Side-chain swaps in a nanobody against thioredoxin

The target, a thioredoxin from an unclassified Bacillota bacterium: MKNKVMILENESQFHQMMETQNTFIMYFTTPDCGVCKVLYPRLLELHKGFDYSLLKIDASTFTELSGQYLVFAVPTVLIIHDKKEVLRESRYIDFNKIDRLLNLLSD

The starting binder, a nanobody numbered sequentially along its chain: DVQLVESGGGVVQPGGSLRLSCVASGYTEFILVTGWYRQAPGKEREKVAHITRSGVTKYADSAKGRFTISRDESKNTVYLQMNSLRPEDTAAYYCRAVSARDVTAYWGQGTLVTVSS

Structure prediction before any mutation:
């Protein structure tokens, strides 16, 4: 299974992921977010331990999607499971909590 | 936070059937996925099957075609229907649930299944 990091280019990609994948990770950023740039490599490293897709979303471009998920700050990590948000980490992201949930779901 | 109680184990002959039940209590609305695991004497615990809140299922290769996991939301109960049982299926069977509330897996105490002639 390939490591599936996707940079969102259009909303149909998001809808297809929702329909085809039971668990995946969303990472909301903006181009101006220095913290987002620093934390992205950490999220990528964590993600390598799992087969889940990671969807990177420019919140300044995809404002309707960001609004639907009530993402008002970046960086924000969401874990989607069963078509629902089941974990949210914003600003001061707890990578240990993300890792723990993904391990529990993958076992 | 969550308690799981298994039942339905017993002694059956090869080719027989059993239905295991896992009743959840406590903060059950936060359970994301419930699964059955088993451990035979001298072996490591292994996954048998799981079912998500929405009903998506997954089975170990050893269980496919013989076992069915199902869920009755109204009773907070997950079932494992085991058909065509073999001596190799002899094990303690454990229910496991992952809760989003505290990001923790909970385990039941187990129910013993013995398949012998």
């Amino acid at each position: 299974m390939k490591n599936k990091v996707m940079i969102l280019e259009n909303e149909s990609q998001f809808h297809q992921m929702m329909e085809t994948q039971n668990t995946f990770i969303m990472y909301f950023t903006t181009p101006d977010c220095g913290v987002c740039k620093v934390l992205y490599p950490r999220l990528l490293e964590l993600h390598k331990g799992f087969d889940y897709s990671l969807l990177k979303i420019d919140a300044s471009t995809f404002t309707e999607l960001s609004g639907q998920y009530l993402v008002f700050a970046v960086p924000t990590v969401l874990i989607i499971h069963d078509k629902k948000e089941v974990l949210r980490e914003s600003r001061y992201i707890d990578f240990n909590k993300i890792d723990r949930l993904l391990n529990l779901l993958s076992d | 936070d969550v308690q799981l109680v298994e039942s339905g184990g017993g002694v059956v002959q090869p080719g027989g059937s059993l239905r295991l039940s896992c009743v959840a209590s406590g903060y059950t609305e936060f359970i994301l996925v419930t699964g059955w695991y088993r451990q035979a004497p001298g072996k490591e615990r292994e996954k048998v099957a799981h079912i998500t809140r929405s009903g998506v299922t997954k089975y170990a290769d050893s269980a496919k075609g013989r076992f069915t996991i199902s869920r009755d939301e109204s009773k907070n109960t997950v079932y494992l229907q085991m058909n065509s049982l073999r001596p190799e299926d002899t094990a303690a069977y454990y229910c496991r649930a992952v809760s989003a509330r505290d990001v923790t897996a909970y385990w039941g105490q187990g129910t013993l299944v013995t398949v012998s002639s």

The site spans a target helix (K97, R100, L101, L104, L105), strand residues H81, V86 and L87, and loop residues N22, D82 and D107. The binder meets it with all three CDR loops and with framework residues Y37 and K47, which hydrogen-bond to the backbone of target D107. All structures and outcomes here are computed, with no experiment behind them.

Each variant carries two swaps and is compared with the baseline, the best design so far. Only a variant that improves on the baseline is carried forward.

Will V103→W and T104→W in CDR3 let the binder engage the target more strongly? No, far less strongly, by prediction. Binder V103 lies against target K97, R100 and L101. Tryptophan keeps K97 and the backbone hydrogen bond to R100 and reaches L87, but gives up packing against R100 and L101. Binder W104 now rests on target R100. Two large rings may fit this helix face poorly.

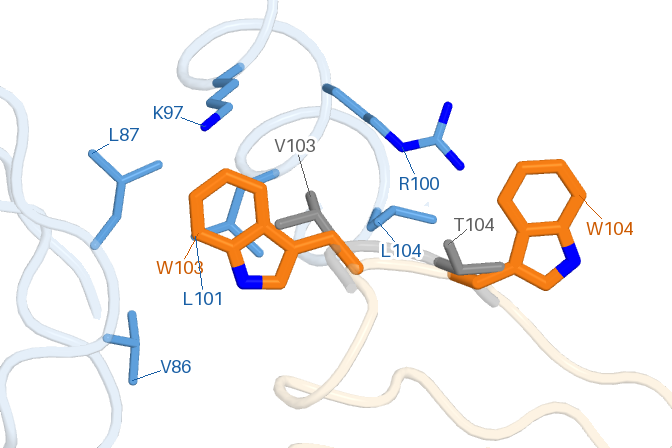
V103→W and T104→W near target L87, K97, R100 and L101, with old side chains gray, new ones orange and target residues blue. These views use one predicted model apiece and draw its polar contacts as dashes; a bond that most other predictions lack is treated as absent in the text.

How do S54→K in CDR2 and V103→M in CDR3 affect complex formation? It is predicted to be strongly disfavoured, and no reliable pose emerges. In the baseline, binder S54 hydrogen-bonds to target D82 through both backbone and side chain. Lysine removes the hydroxyl, while methionine puts a long, flexible chain where compact valine meets the helix. Either could be responsible.

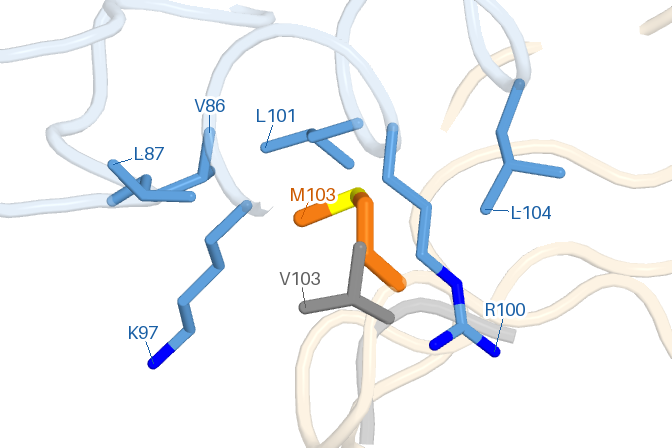
V103→M laid onto the baseline pose, near target K97, R100 and L101.

Is binding lower or higher after L32→V in CDR1 and D102→P in CDR3? Higher, the prediction says, and this becomes the baseline. Binder L32 touches target H81, V86 and L105; valine keeps only H81 but adds a backbone hydrogen bond to it. Binder D102 only grazes target R100, and proline makes no lasting contact. Proline may stiffen the loop, but the two contributions cannot be separated.

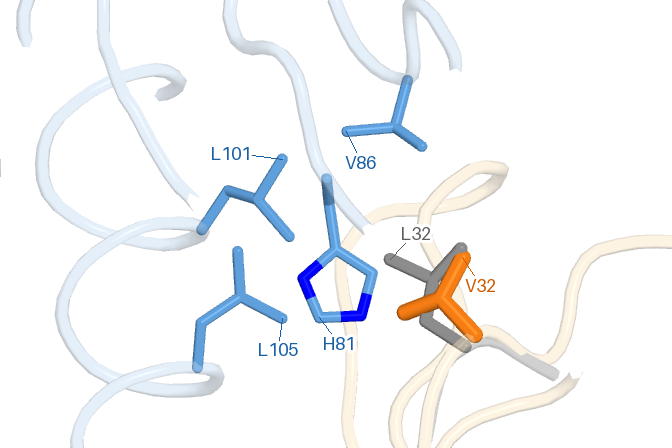
L32→V beside target H81, V86 and L105.

Could V32→L and V33→I in CDR1 cost the binder some of its grip? No, the predicted grip stays about the same, so the baseline stands. Leucine regains target V86 and L105 but loses the backbone bond to H81. Binder I33 settles against target H81 and L105, which valine only skims. The added packing may simply offset the lost bond.

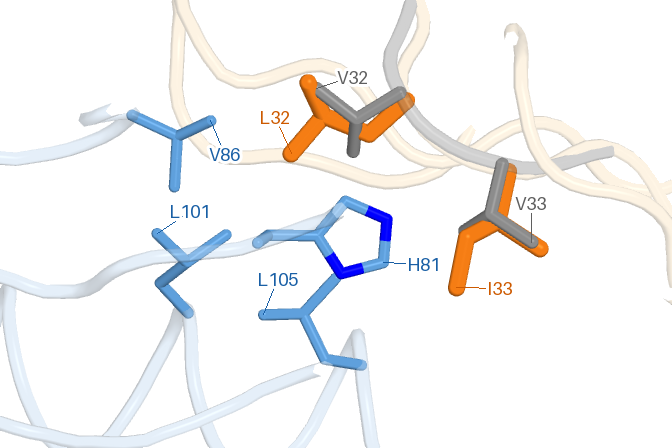
V32→L and V33→I beside target H81, V86 and L105.

Assume R96→D and A105→D are introduced in CDR3. Is binding predicted to drop? Yes, steeply, with no dependable pose. Binder R96 forms a salt bridge with target D107 and a hydrogen bond to the backbone of target L104, which binder A105 just brushes. The swaps remove the bridge's positive partner and add acids that probably repel D107.

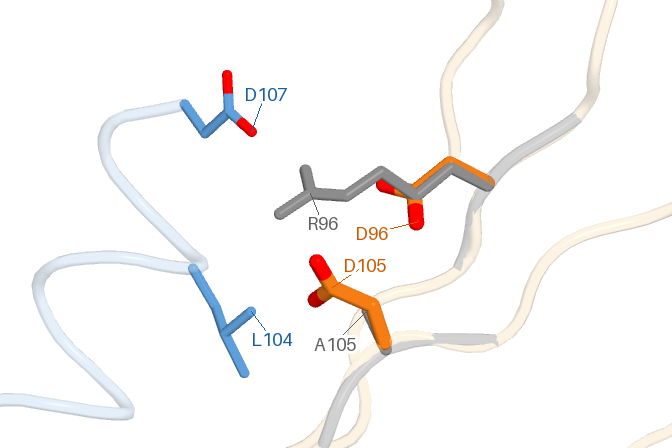
R96→D and A105→D laid onto the baseline pose, near target L104 and D107.

Might a variant with V32→Y in CDR1 and A100→P in CDR3 be expected to bind more poorly? Yes, much poorer binding is expected. Tyrosine touches target H81 and V86 but lacks valine's backbone bond. Binder P100 keeps alanine's contact with target V86 and adds L101. Despite the extra packing, the bulky tyrosine or proline's constrained backbone may fit badly.

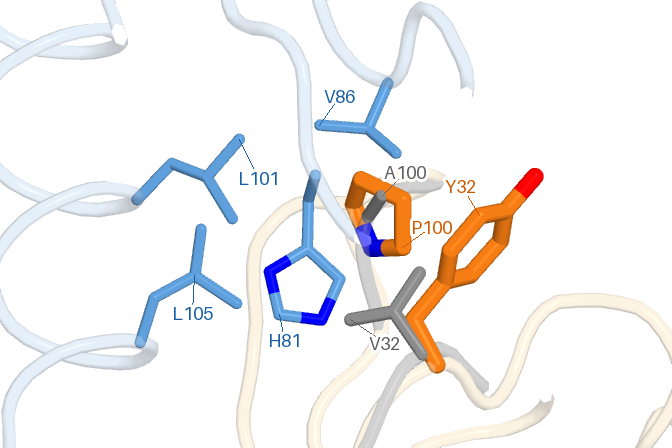
V32→Y and A100→P near target H81, V86 and L101.

Will V56→I in CDR2 and S99→I in CDR3 make the binder engage more strongly? No, predicted engagement is far weaker. Binder I56 leans on target N22, which valine hardly reaches, while I99 loses serine's faint contact with target L101. Elsewhere, binder A100 gains target L101 and binder V32 stops packing against target H81. These small shifts do not explain so large a loss.

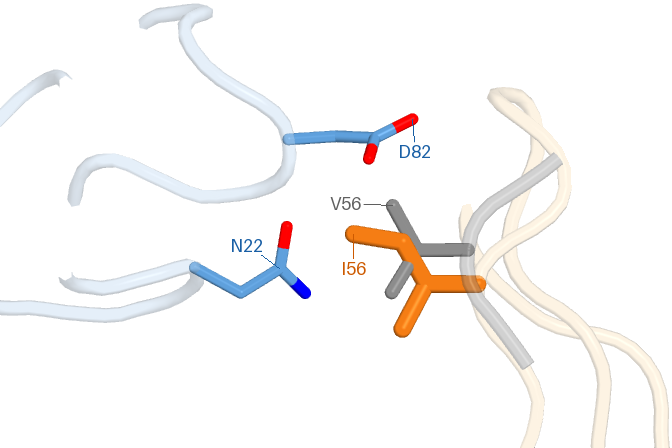
V56→I beside target N22 and D82.

What do S54→H in CDR2 and R96→K in CDR3 do to complex formation? It is predicted to be heavily disfavoured. Histidine preserves the hydrogen bonds to target D82 and also touches target K84. Lysine preserves the salt bridge with target D107, but loses arginine's packing there and its bond to the target L104 backbone. Charge alone may not replace arginine's broad hydrogen-bonding head, though histidine's bulk could also contribute.

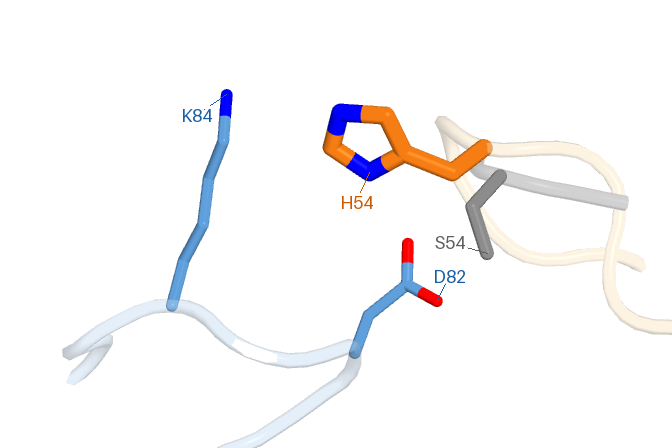
S54→H beside target D82 and K84.

Is binding lower or higher after R96→A and V103→F in CDR3? Far lower, by prediction, and the pose is uncertain. Alanine cannot supply arginine's links to target L104 and D107, and phenylalanine brings a rigid ring to valine's place by target K97, R100 and L101. Both ends of the loop's footprint are probably disturbed.

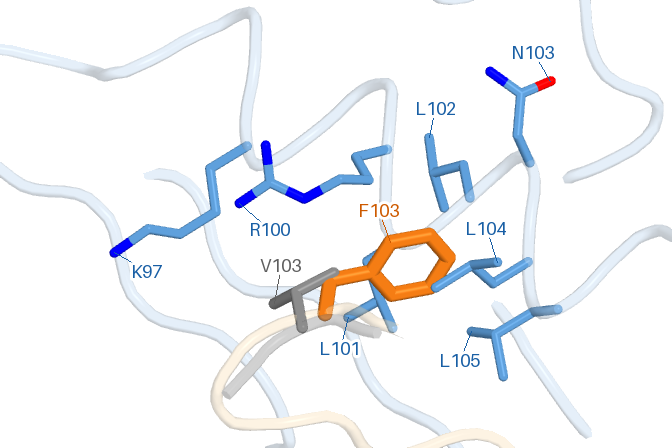
V103→F laid onto the baseline pose, near target K97, R100 and L101.

Could R96→E and T104→P in CDR3 loosen the binder's grip? Yes, the modelled grip loosens drastically, leaving no trustworthy pose. Glutamate would face the like charge of target D107 where arginine makes a salt bridge. Binder T104 has little contact with target L104, so any harm from proline more likely comes through loop shape.

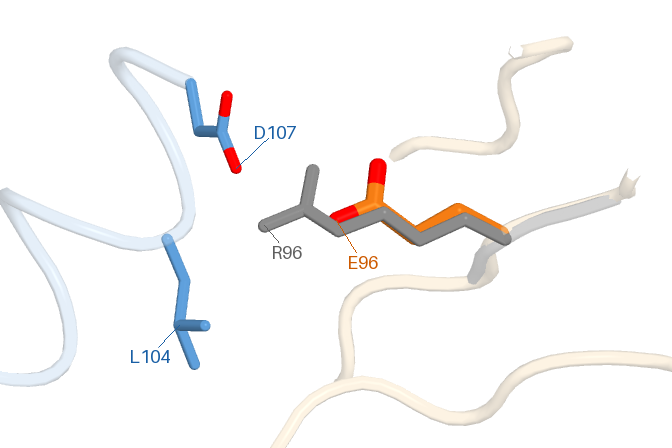
R96→E laid onto the baseline pose, near target L104 and D107.

Suppose R96→N and V98→I are made in CDR3. Is binding predicted to drop? Yes, it is predicted to drop. Short, neutral asparagine makes no stable contact, forfeiting arginine's hold on target L104 and D107. Binder I98 keeps valine's packing against target L104 and extends to L105, apparently too little to compensate.

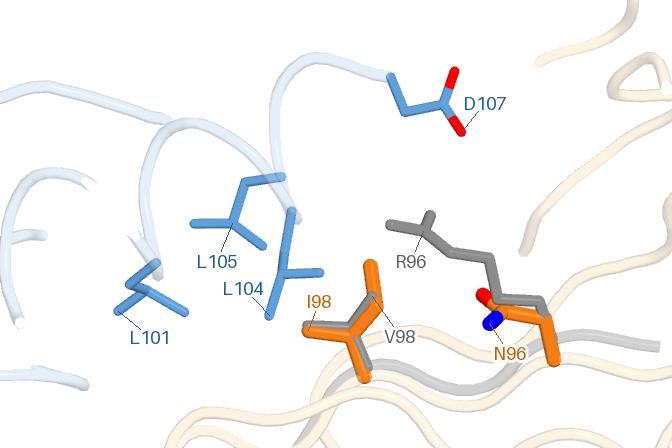
R96→N and V98→I near target L104, L105 and D107.

Might S54→K in CDR2 with S99→Y in CDR3 be expected to bind more poorly? Yes, far more poorly. Lysine keeps the backbone bond to target D82 and lies against it, but loses serine's side-chain bond and forms no salt bridge. Binder R53 also ends up near the like-charged target K84. Binder Y99, like serine, scarcely meets target L101, so the contacts point tentatively to CDR2.

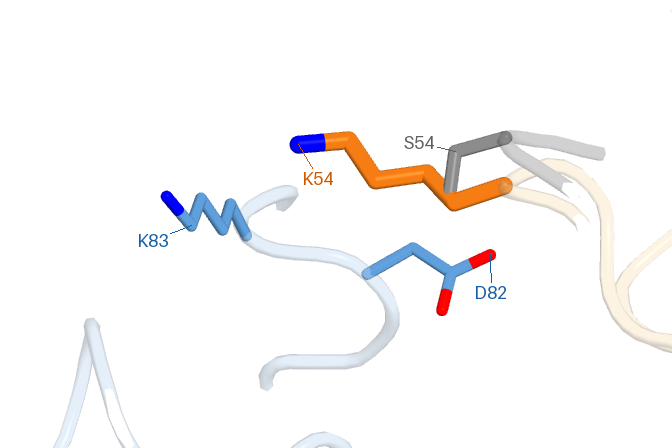
S54→K beside target D82 and K83.

Will S54→L in CDR2 and A105→Y in CDR3 strengthen engagement? No, it is predicted to be much weaker, with no convincing pose. Leucine has no hydroxyl to offer target D82, and tyrosine may crowd the spot where alanine just reaches target L104. Every replacement for binder S54 so far accompanies a large loss, suggesting that a small polar side chain suits it.

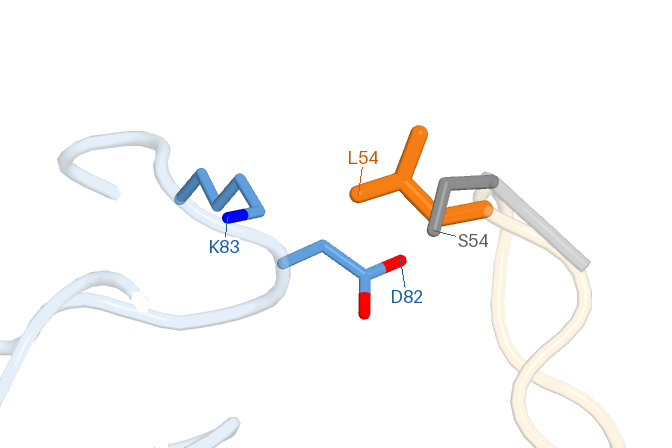
S54→L laid onto the baseline pose, near target D82 and K83.

How does complex formation respond to R53→L in CDR2 and S99→G in CDR3? It is predicted to be disfavoured. Before and after, binder position 53 only grazes target D82 and position 99 only grazes target L101, so contacts do not explain the result. Lost long-range attraction to D82, or a floppier loop with glycine, might.

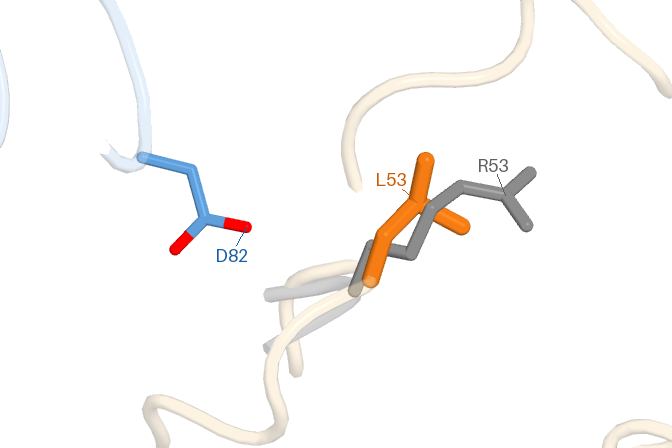
R53→L beside target D82.

Is binding lower or higher after A100→V and V103→I in CDR3? Predicted binding is higher, and this becomes the baseline. Binder V100 keeps alanine's contact with target V86 and adds L101. Binder I103 still lies against target K97, R100 and L101 and adds L87, though the backbone bond to R100 goes. Slightly larger branched side chains seem to fill this hydrophobic patch better, but neither swap is tested alone.

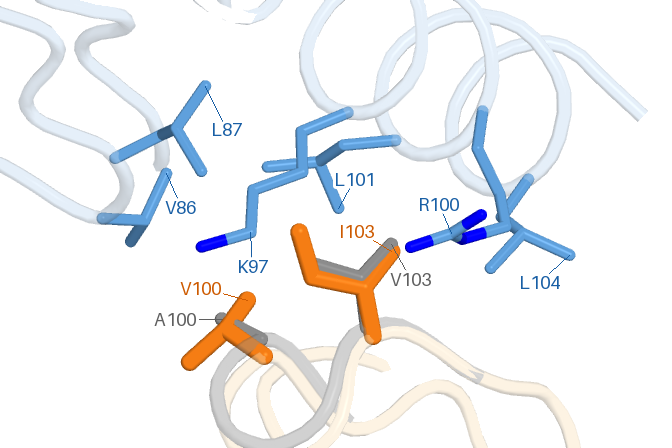
A100→V and V103→I among target V86, L87, K97, R100 and L101.

Could T52→H in CDR2 and T104→S in CDR3 cost the binder some grip? Yes, the predicted grip loosens greatly. Binder T52 hydrogen-bonds to target D82 and packs against it. Histidine still touches D82 and reaches target N22, but bonds to target H81 instead. Binder S104 stays as marginal as threonine, making the lost D82 bond the likelier cause.

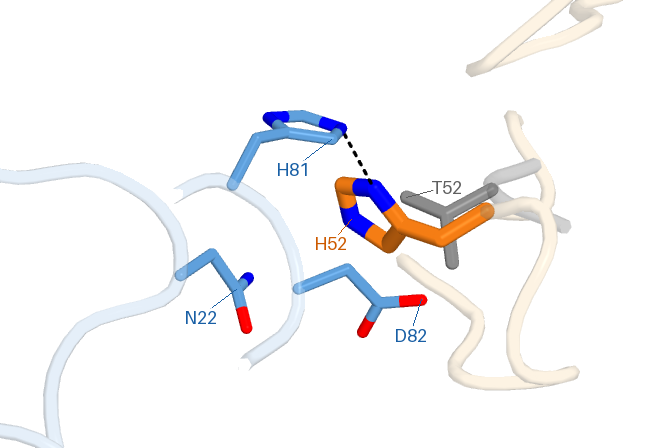
T52→H beside target N22, H81 and D82.

Assume V98→Y and V100→R are introduced in CDR3. Is binding predicted to drop? Yes, sharply, and no pose is well supported. Binder V98 rests on target L104, and binder V100 on target V86 and L101. Tyrosine may be too large for the first spot, and arginine's charge probably suits the second, hydrophobic one poorly.

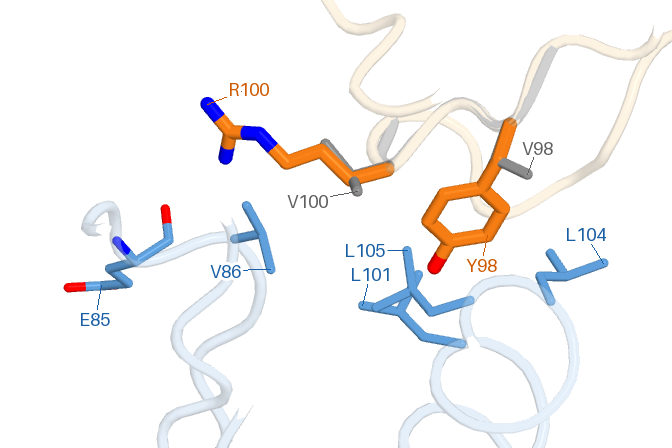
V98→Y and V100→R laid onto the baseline pose, near target V86, L101 and L104.

Might V32→M in CDR1 with A105→I in CDR3 be expected to bind more poorly? Yes, much more poorly, with the pose unresolved. Methionine is longer and more flexible than the valine against target H81, and isoleucine is bulkier than the alanine near target L104. Poor fit at either is plausible, but no contacts are available to tell.

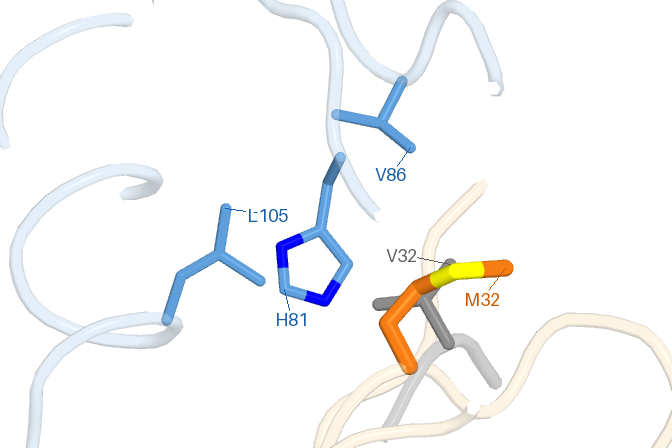
V32→M laid onto the baseline pose, near target H81, V86 and L105.

The best design carries L32→V, A100→V, D102→P and V103→I. It is predicted to bind far better than the start, with a confidently modelled interface.

Its sequence: DVQLVESGGGVVQPGGSLRLSCVASGYTEFIVVTGWYRQAPGKEREKVAHITRSGVTKYADSAKGRFTISRDESKNTVYLQMNSLRPEDTAAYYCRAVSVRPITAYWGQGTLVTVSS

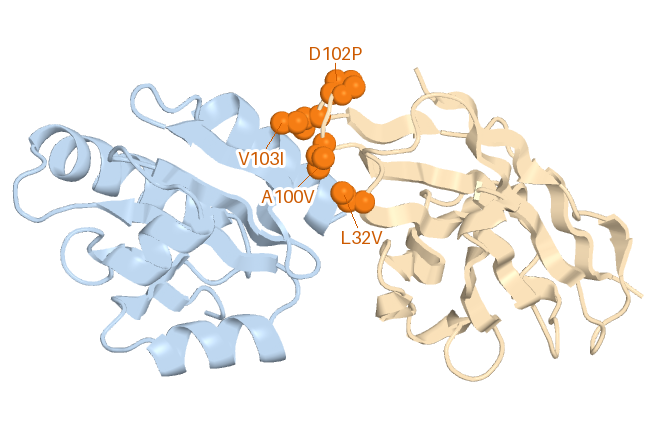
The whole final complex, with the target pale blue, the binder pale orange and the side chains that differ from the start as orange spheres.

The predictions favour polar anchors around a closely fitted hydrophobic centre, although paired swaps leave each position's share uncertain. Target D107 is best met by arginine at binder position 96, which also bonds to the target L104 backbone, with support from binder Y37 and K47. Target D82 favours the small hydroxyl side chains of binder T52 and S54.

Between them, the predictions favour branched aliphatic binder residues: V98 on target L104, V100 on target V86 and L101, and I103 against target L87, K97, R100 and L101. Valine or leucine suits binder position 32 by target H81, and proline is accommodated at 102. They argue against replacing binder R96, even with lysine, enlarging 52, 54 or 105, or putting aromatic or long side chains at 98, 100 or 103. Extra contacts alone do not ensure better predicted binding.